The starting design is a nanobody of 125 residues, modelled with all three of its CDR loops against a hydrophobin from Hymenoscyphus. The structures and effects described here are unverified predictions from a structural model, not measurements. Residues are numbered sequentially along each chain, not by an antibody scheme.

Target: MKHTIFLITTLAAWASASKQYCNTGTDGDGSCEKQGWNTFCCMNNPNEPDFQITRTVLDTSNAPNGFDNCGPGNNGKVSCCDPKEK

Starting design: QVQLVESGGGSVQAGGSLRLSCAASGYTSRPNIYGWFRQAPGKEREGVAALNKYTGDTYYADSVKGRFTVSLDNAKNTVYLQMNSLKPEDTALYYCAAEAGGLEPTLDEEDYDYWGQGTQVTVSA

Predicted structure:
């Protein structure tokens, strides 16, 4: 008897949400908040004084002026994070 | 850190109206959800009304439904509680509260991260 192999293609988490160094929050365009998250400025630099909170970046967003960069030297990215993440 | 300052409390006769204000400020991310709570002397604090700033969704306790309306002025970052047809049972210290993140407006005070100092409402018979 032939065995039918049923390939179950699970959508594995292809995009592992990356952790970055974030400030305590920044203004956004509201798109993060409509998803139940908050808007932060996040970067890869661990040595920036106001960017000491490690958070999972769940999505990108924009500042109210429409730009997606933020923080000192525009080295940060406007990001959506869950403020309740441990 | 978010700061919440309530105003608009006072004394009114039964059947009257008051509007409470809650001015929100701070340099952190803005809260998603605002709630109004109240505590009468000798009673537990209870949820009254809540609003999601970004979806516009609202929720009311059964005891105030149809009499109270929660609303938001985005330009002023100020939440209001319009209280109509006031009863002596509405006498309480009213608190504004806010929740970071979240989608569902909730009357569970444990979900709220930030609290104001309260404003007194007194309704005389």
């Amino acid at each position: 008897m032939k065995h039918t192999i049923f390939l179950i293609t699970t959508l594995a988490a292809w995009a592992s949400a990356s952790k970055q160094y974030c400030n305590t929050g920044t203004d956004g365009d509201g798109s993060c908040e409509k998803q139940g998250w908050n808007t932060f400025c996040c970067m890869n630099n661990p040595n920036e004084p106001d960017f000491q909170i490690t958070r999972t970046v769940l999505d990108t967003s924009n500042a109210p002026n429409g730009f997606d960069n933020c923080g000192p030297g525009n080295n940060g990215k406007v990001s959506c994070c869950d403020p309740k993440e441990k | 850190q978010v700061q919440l300052v309530e105003s608009g409390g006072g004394s009114v006769q039964a059947g009257g109206s008051l509007r409470l204000s809650c001015a929100a400020s701070g340099y952190t991310s803005r809260p998603n959800i605002y709630g109004w709570f109240r505590q009468a002397p000798g009673k537990e604090r209870e949820g009254v009304a809540a609003l999601n700033k970004y979806t516009g969704d609202t929720y009311y306790a059964d005891s105030v439904k149809g009499r109270f309306t929660v609303s938001l002025d985005n330009a002023k970052n100020t939440v209001y509680l319009q209280m109509n047809s006031l009863k002596p049972e509405d006498t309480a210290l009213y608190y504004c509260a806010a929740e970071a993140g979240g989608l569902e407006p909730t009357l569970d005070e444990e979900d709220y991260d930030y609290w104001g100092q309260g404003t007194q409402v007194t309704v005389s018979a």

In CDR1, Ser29 rests on the target's Asn38, Arg30 forms a salt bridge with its Asp27, and Asn32 hydrogen-bonds to its Glu33, Trp37 and Asn38. In CDR2, Tyr54 lies against the target's Gly30 and Glu33. CDR3 runs along the target's Gln35, Gly36, Asn38 and Pro83, while its Glu99 and Asp113 pair with the target's Lys84. Each trial is compared with the reference, the best design up to that point.

The first trial changes Thr55 to Leu, at a CDR2 position with no steady hold on the target. The edit is predicted to improve binding and is carried forward. Leucine packs against the target's Lys34. Although lysine ends in a charge, its stem is hydrocarbon, and leucine probably supplies the reach and nonpolar surface to cover it.

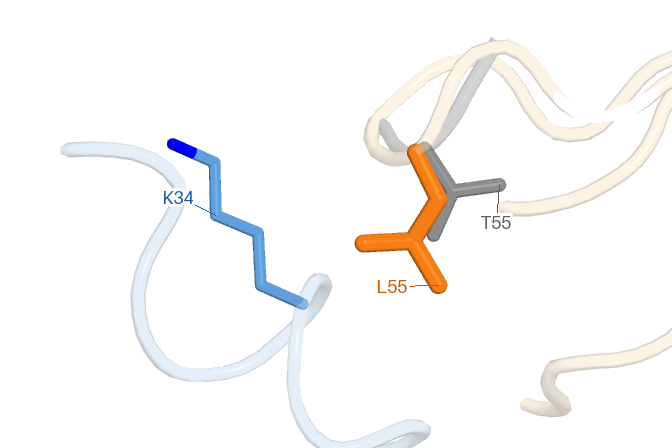
Thr55 to Leu beside the target's Lys34, with the old side chain gray, the new one orange and target residues blue. The close-ups each come from a single predicted structure, whose polar contacts are dashed; a bond that most other predictions lack is treated as absent in the text.

In CDR3, Ala100 touches the target's Pro83 and bonds through its backbone to Lys84. With the edit Ala100 to Asn, the nanobody is expected to bind more tightly, and this becomes the reference. Asparagine keeps the same contacts, while over in CDR1, Thr28 gains hydrogen bonds to the target's Thr24 and Thr26. The benefit may be indirect, since nothing at position 100 itself explains it.

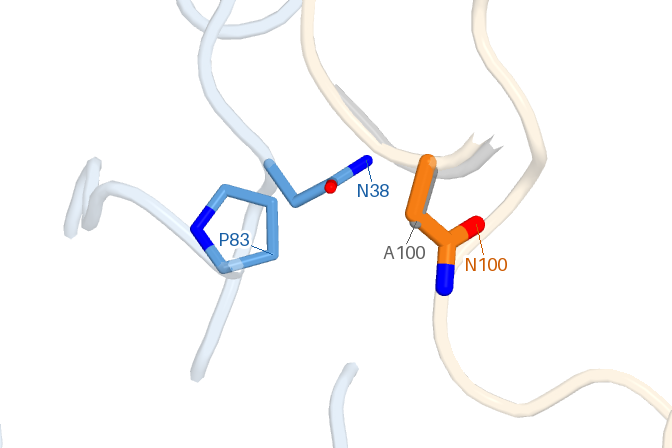
Ala100 to Asn, with the target's Asn38 and Pro83.

The edit Leu55 to Glu puts an acid where leucine covers the target's Lys34. With it in place, the modelled binding is far worse than the reference's. Glutamate only grazes the lysine, and the bonds from the binder's Thr28 disappear. Opposite charges do not guarantee a salt bridge: the edit seems to give up nonpolar packing for nothing in return.

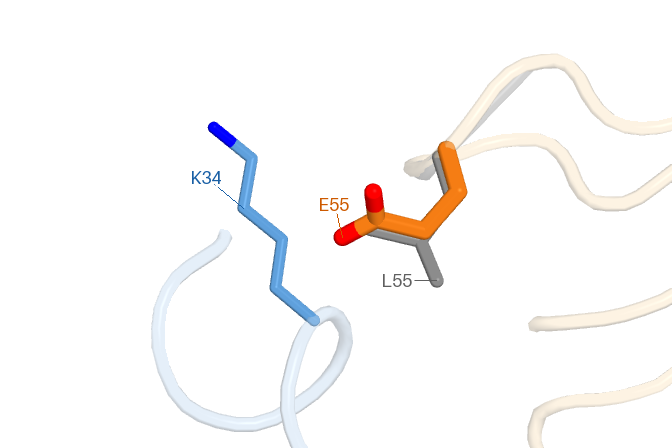
Leu55 to Glu, with the target's Lys34.

Leu103 in CDR3 lies on the target's Gln35 and Gly36. On changing Leu103 to Ile, predicted binding stays about where it was, and the reference keeps leucine. Isoleucine covers the same residues, suggesting that either aliphatic shape suits this patch.

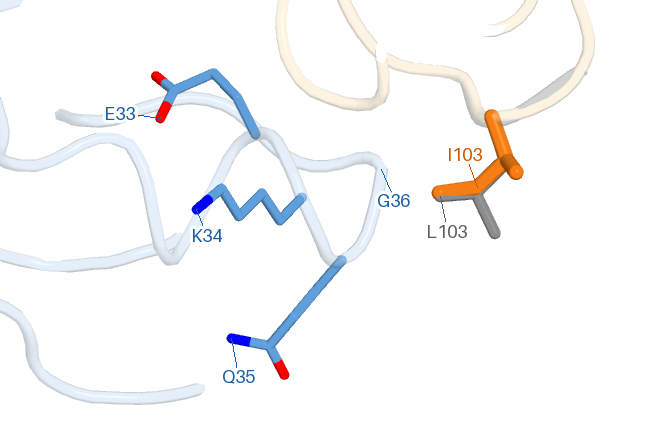
Leu103 to Ile, with the target's Glu33 through Gly36.

Leu55 to Gly removes the side chain that meets the target's Lys34. This edit is predicted to weaken binding greatly, and the model finds no convincing placement for the nanobody. Lost packing is a likely cause, perhaps compounded by the flexibility glycine gives a loop.

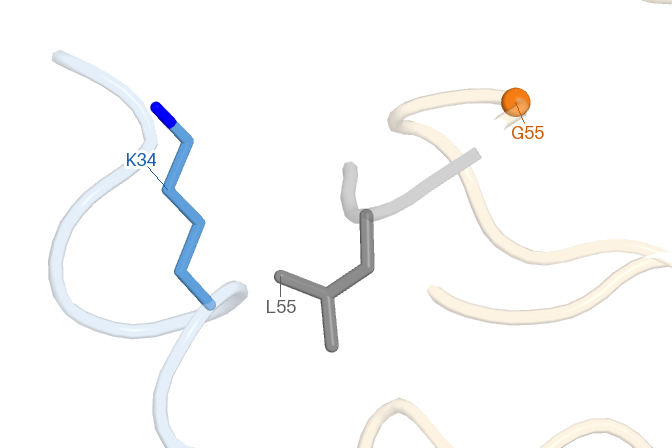
Leu55 to Gly, overlaid on the reference pose near the target's Lys34.

Asn32 in CDR1 touches the target's Glu33 and hydrogen-bonds to the Trp37 backbone and to Asn38. After the edit Asn32 to Ile, the nanobody is expected to bind far more loosely, with no reliable pose. Isoleucine is similar in size, but its side chain can neither donate nor accept a hydrogen bond, so it would probably leave these polar groups without a partner.

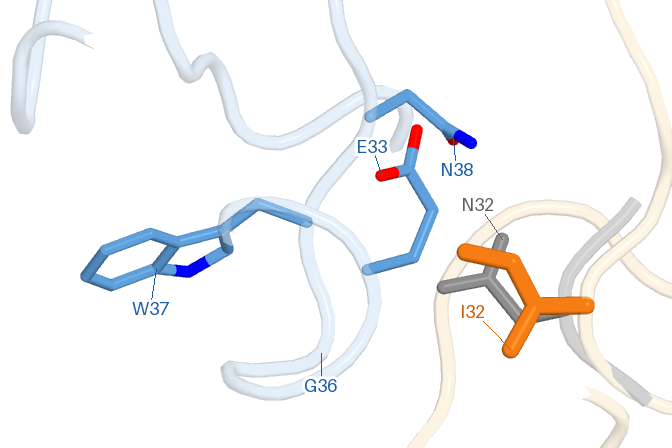
Asn32 to Ile, overlaid on the reference pose near the target's Glu33, Gly36, Trp37 and Asn38.

Leu103 to Tyr brings an aromatic ring to the contact with the target's Gln35 and Gly36. In the model, the target is engaged less well than by the reference. Tyrosine only brushes Lys34, Gln35 and Gly36, and the binder's Ser29 loses its contacts with the target's Thr24 and Asn38. The long, flat side chain apparently cannot settle where leucine and isoleucine do.

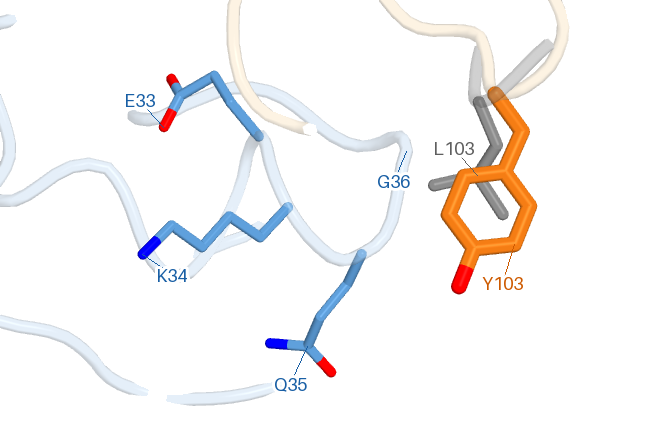
Leu103 to Tyr, with the target's Glu33 through Gly36.

One trial combines Leu55 to Gln, Asn100 to Tyr, Gly101 to Gln and Gly102 to Met. The old residues meet the target at Lys34, at Pro83 and Lys84, at Asn38 and at Gly36, respectively, with both glycines bonding through their backbones. Predicted binding drops steeply, and no dependable pose emerges. Crowding along CDR3 is plausible, but the loss cannot be assigned to any one edit.

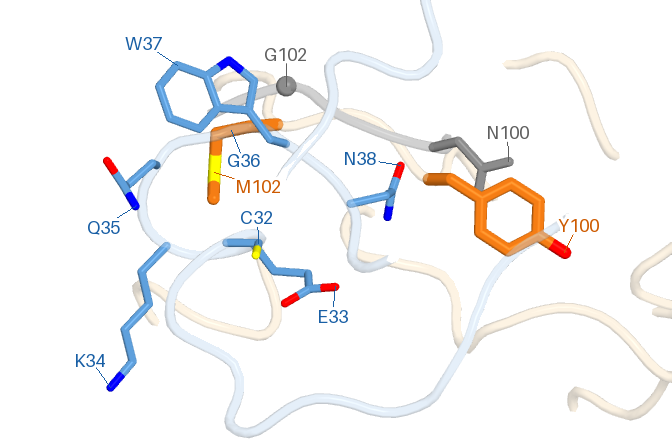
Gly102 to Met and Asn100 to Tyr, overlaid on the reference pose along the target's Cys32 through Asn38.

Another combination is Ser29 to Tyr, Arg30 to Ser, Pro31 to Ile and Asp111 to Thr. In the reference, Ser29 contacts the target's Thr24 and Asn38, Arg30 pairs with its Asp27 and bonds through the backbone to Asn38, and the other two have no steady contact. Together the edits improve predicted binding, and all four are carried forward.

Tyr29 lies across the target's Asp27, Gly28 and Glu33, hydrogen-bonding to Glu33 and to the backbones of Gly28 and Gly30. Ser30 gives up the salt bridge but keeps the backbone bond, while Ile31 and Thr111 make no lasting contact. The binder's Tyr27 gains bonds to the target's Thr26 and Asp27 as Thr28 loses its own. This rearrangement of CDR1 may underlie the gain, though the trial cannot divide the credit.

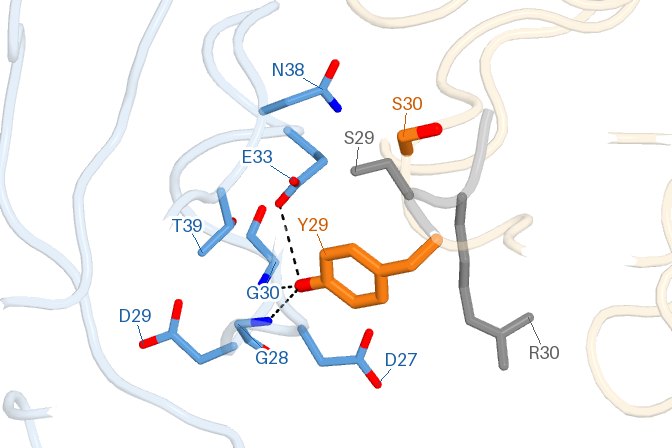
Ser29 to Tyr and Arg30 to Ser, with the target's Asp27 through Gly30, Glu33, Asn38 and Thr39.

Next come Tyr29 to Ser, Asn32 to Ile, Tyr54 to His and Asn100 to Ala. The first three old residues all touch the target's Glu33, and Asn100 meets its Pro83 and Lys84. This variant is expected to bind much more loosely. Ser29 bonds only to the target's Asp27, Ile32 packs without hydrogen bonds, His54 touches Glu33 and Lys34, and Ala100 leaves Pro83. The binder's Gly101 also loses its bond to Asn38. Ile32 was already costly alone, but the others may contribute.

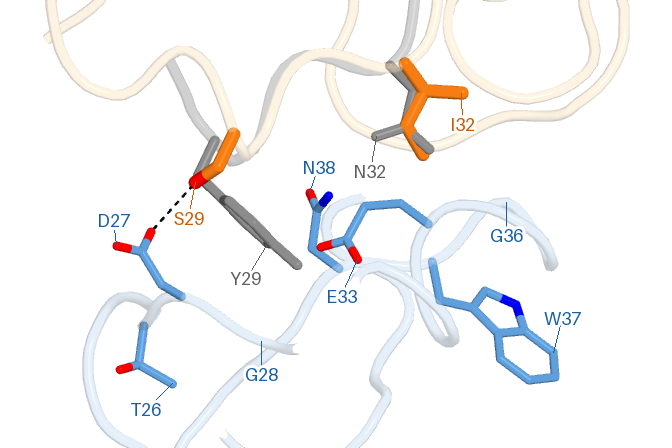
Tyr29 to Ser and Asn32 to Ile, with the target's Thr26 through Gly28, Glu33 and Gly36 through Asn38.

Gly101 in CDR3 bonds through its backbone to the target's Asn38. With Gly101 to Asn in place, the computed binding is far worse, and the nanobody has no well-defined position. Such a close backbone approach may leave no room for a side chain, or may need a conformation that glycine adopts most easily.

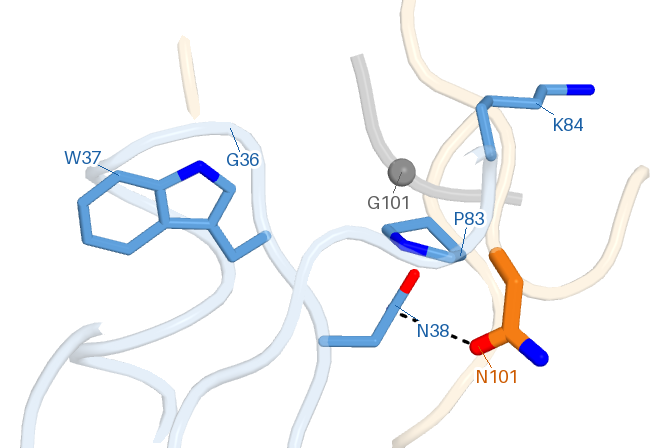
Gly101 to Asn, with the target's Gly36 through Asn38, Pro83 and Lys84.

Ser30 to Arg restores the starting residue where serine makes only a backbone bond to the target's Asn38. Predicted binding goes down. Arginine keeps that bond and adds contacts with the target's Thr24, Asn38 and Phe40, but it comes close to the target's Arg55 and does not regain its salt bridge. The binder's Tyr27 also loses its hydrogen bonds. Repulsion between like charges and a disturbed loop probably outweigh the added contact.

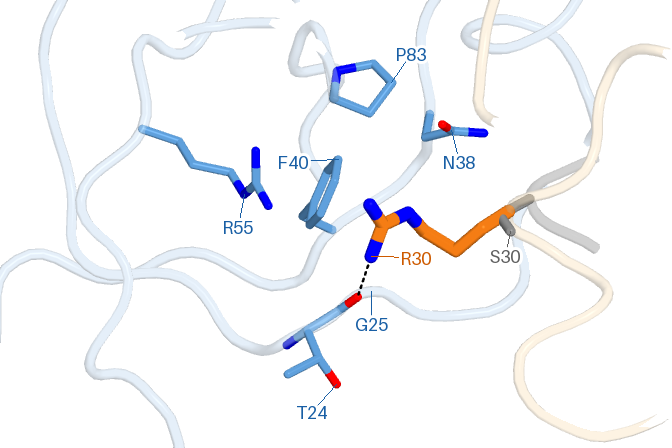
Ser30 to Arg, with the target's Thr24, Asn38, Phe40 and Arg55.

Tyr29 to Leu replaces the ring that spans the target's Asp27, Gly28, Gly30 and Glu33. The edit is predicted to weaken binding. Leucine touches only Asp27 and forms no hydrogen bonds. Glycines leave the target's backbone exposed here, and a flat ring tipped with a hydroxyl seems better suited to it than hydrocarbon alone.

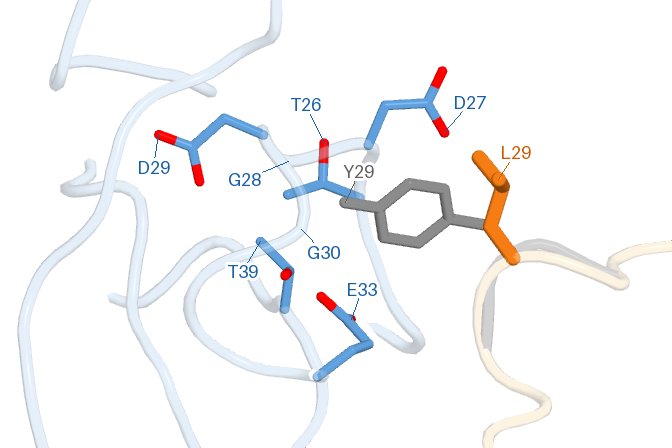
Tyr29 to Leu, with the target's Thr26 through Gly30, Glu33 and Thr39.

A further trial joins Tyr27 to Asp, Tyr29 to Lys, Asn32 to Leu and Tyr54 to Phe. Tyr27 bonds to the target's Thr26 and Asp27, while the other three converge on its Glu33. The nanobody is expected to bind far more loosely, and its placement becomes uncertain. Stripping out much of the CDR1 hydrogen bonding is a likely cause, though no edit is isolated.

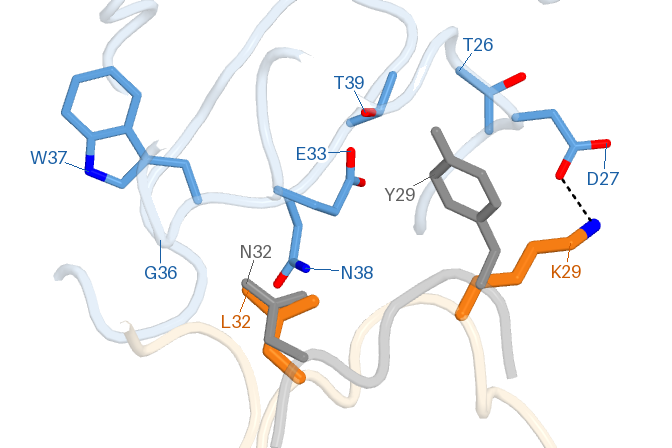
Tyr29 to Lys and Asn32 to Leu, with the target's Thr26, Asp27, Glu33 and Gly36 through Thr39.

Tyr29 to Asn, Leu55 to Gly, Gly101 to Asp and Gly102 to Val together alter contacts with the target's Asp27 loop, Lys34, Asn38 and Gly36. In the model, the target is engaged much less well, with no trustworthy pose. Gly55 alone had a similar effect earlier, so this says little about the other edits.

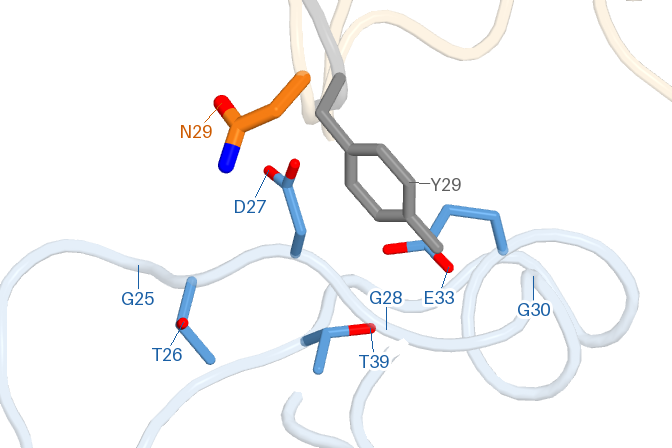
Tyr29 to Asn, overlaid on the reference pose near the target's Gly25 through Gly28, Gly30 and Glu33.

Tyr54 in CDR2 rests against the target's Glu33. On changing Tyr54 to Thr, predicted binding falls sharply, and the model cannot settle on a pose. Threonine is probably too short to replace the ring's broad contact.

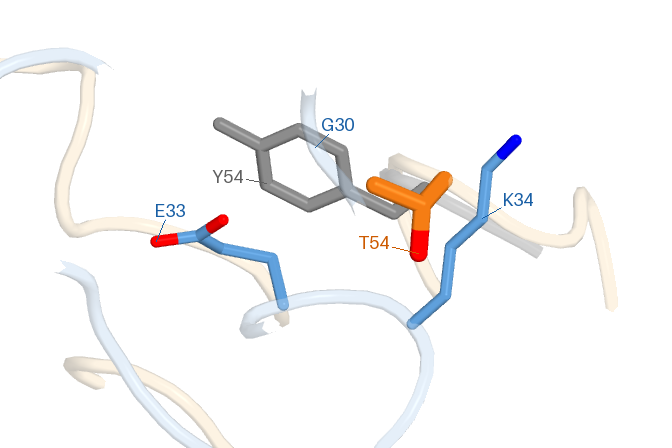
Tyr54 to Thr, overlaid on the reference pose near the target's Gly30, Glu33 and Lys34.

Tyr27 to His changes the CDR1 residue that bonds to the target's Thr26 and Asp27. The edit has essentially no effect on predicted binding, and the reference retains tyrosine. Histidine makes no steady contact, while the binder's Tyr29 trades its contacts with the target's Gly28 and Gly30 for packing on Gly25 and Thr26. Either that shift compensates, or the bonds from Tyr27 are worth less than they appear.

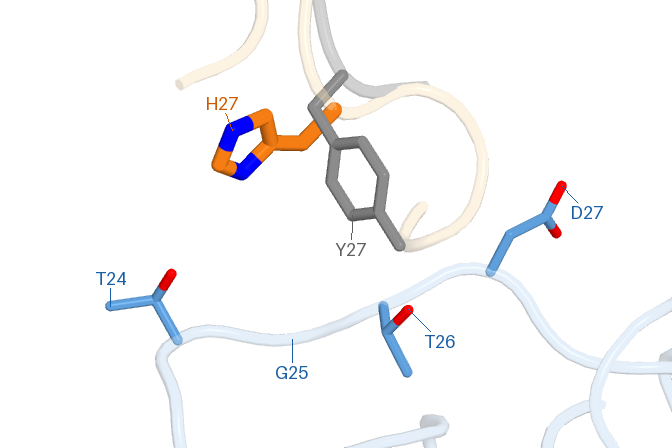
Tyr27 to His, with the target's Thr24 through Asp27.

Tyr54 to His places a smaller, more polar ring at the contact with the target's Glu33. This variant is expected to bind far more loosely. Histidine still touches Glu33, although the binder's Tyr27 loses its bonds to the target's Asp27. These changes hardly explain so large a loss, but the threonine and histidine results both suggest that tyrosine's size matters.

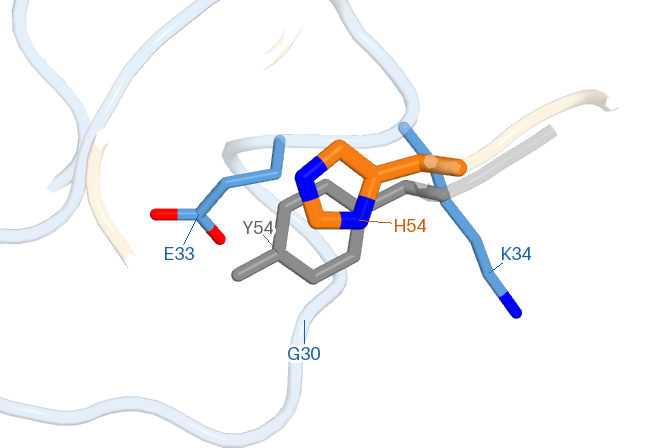
Tyr54 to His, with the target's Gly30, Glu33 and Lys34.

Gly102 in CDR3 bonds backbone to backbone with the target's Gly36. With Gly102 to Asp in place, modelled binding is far worse, and no clear pose remains. As at position 101, a side chain probably obstructs the close approach, and burying a charge could add to the cost.

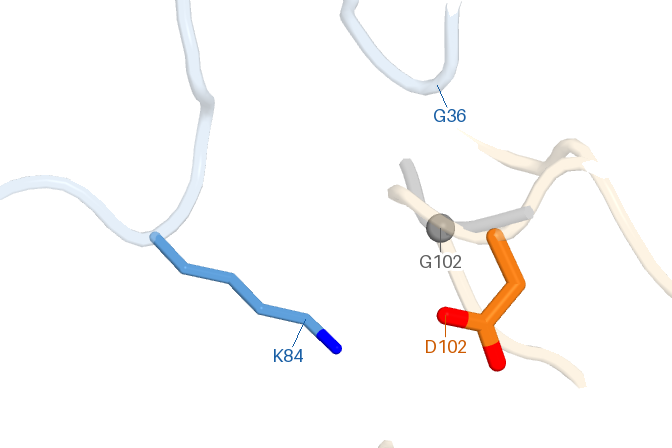
Gly102 to Asp, with the target's Gly36 and Lys84.

The best design overall carries Ser29 to Tyr, Arg30 to Ser, Pro31 to Ile, Thr55 to Leu, Ala100 to Asn and Asp111 to Thr. It is predicted to bind far better than the starting design, and its interface is modelled with confidence.

Final design: QVQLVESGGGSVQAGGSLRLSCAASGYTYSINIYGWFRQAPGKEREGVAALNKYLGDTYYADSVKGRFTVSLDNAKNTVYLQMNSLKPEDTALYYCAAENGGLEPTLDEETYDYWGQGTQVTVSA

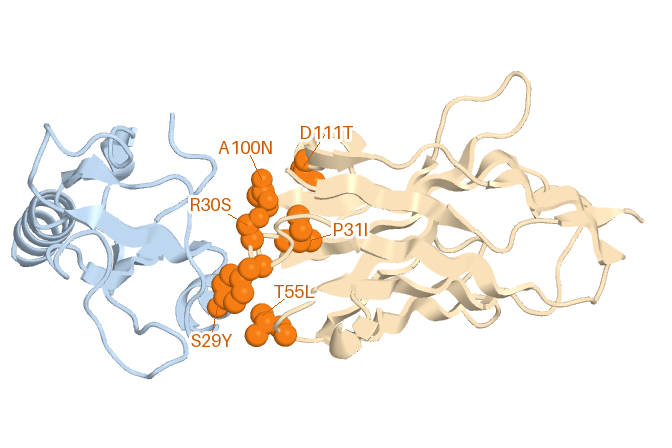
The final complex, with the target pale blue, the binder pale orange and side chains that differ from the start as orange spheres.

The predictions favor a binder that follows the target's exposed backbone closely and covers the stems of its charged side chains. In CDR1, that means Tyr29 over the target's Asp27 loop, a small residue such as Ser30, and the amide of Asn32 bonding to Glu33, Trp37 and Asn38. Position 27 accepts tyrosine or histidine. In CDR2, the large ring of Tyr54 belongs against the target's Glu33, and nonpolar Leu55 against its Lys34. In CDR3, the model prefers Asn100 beside the target's Pro83, glycines at 101 and 102, and leucine or isoleucine at 103. The salt bridge from Glu99 to the target's Lys84 persists but is untested.

The predictions argue against side chains at 101 and 102, a nonpolar residue at 32, smaller residues at 54, leucine at 29 and tyrosine at 103. They also disfavor arginine at 30, near the target's Arg55, and either glycine or glutamate at the binder's position 55, however inviting the neighboring lysine makes an acid look.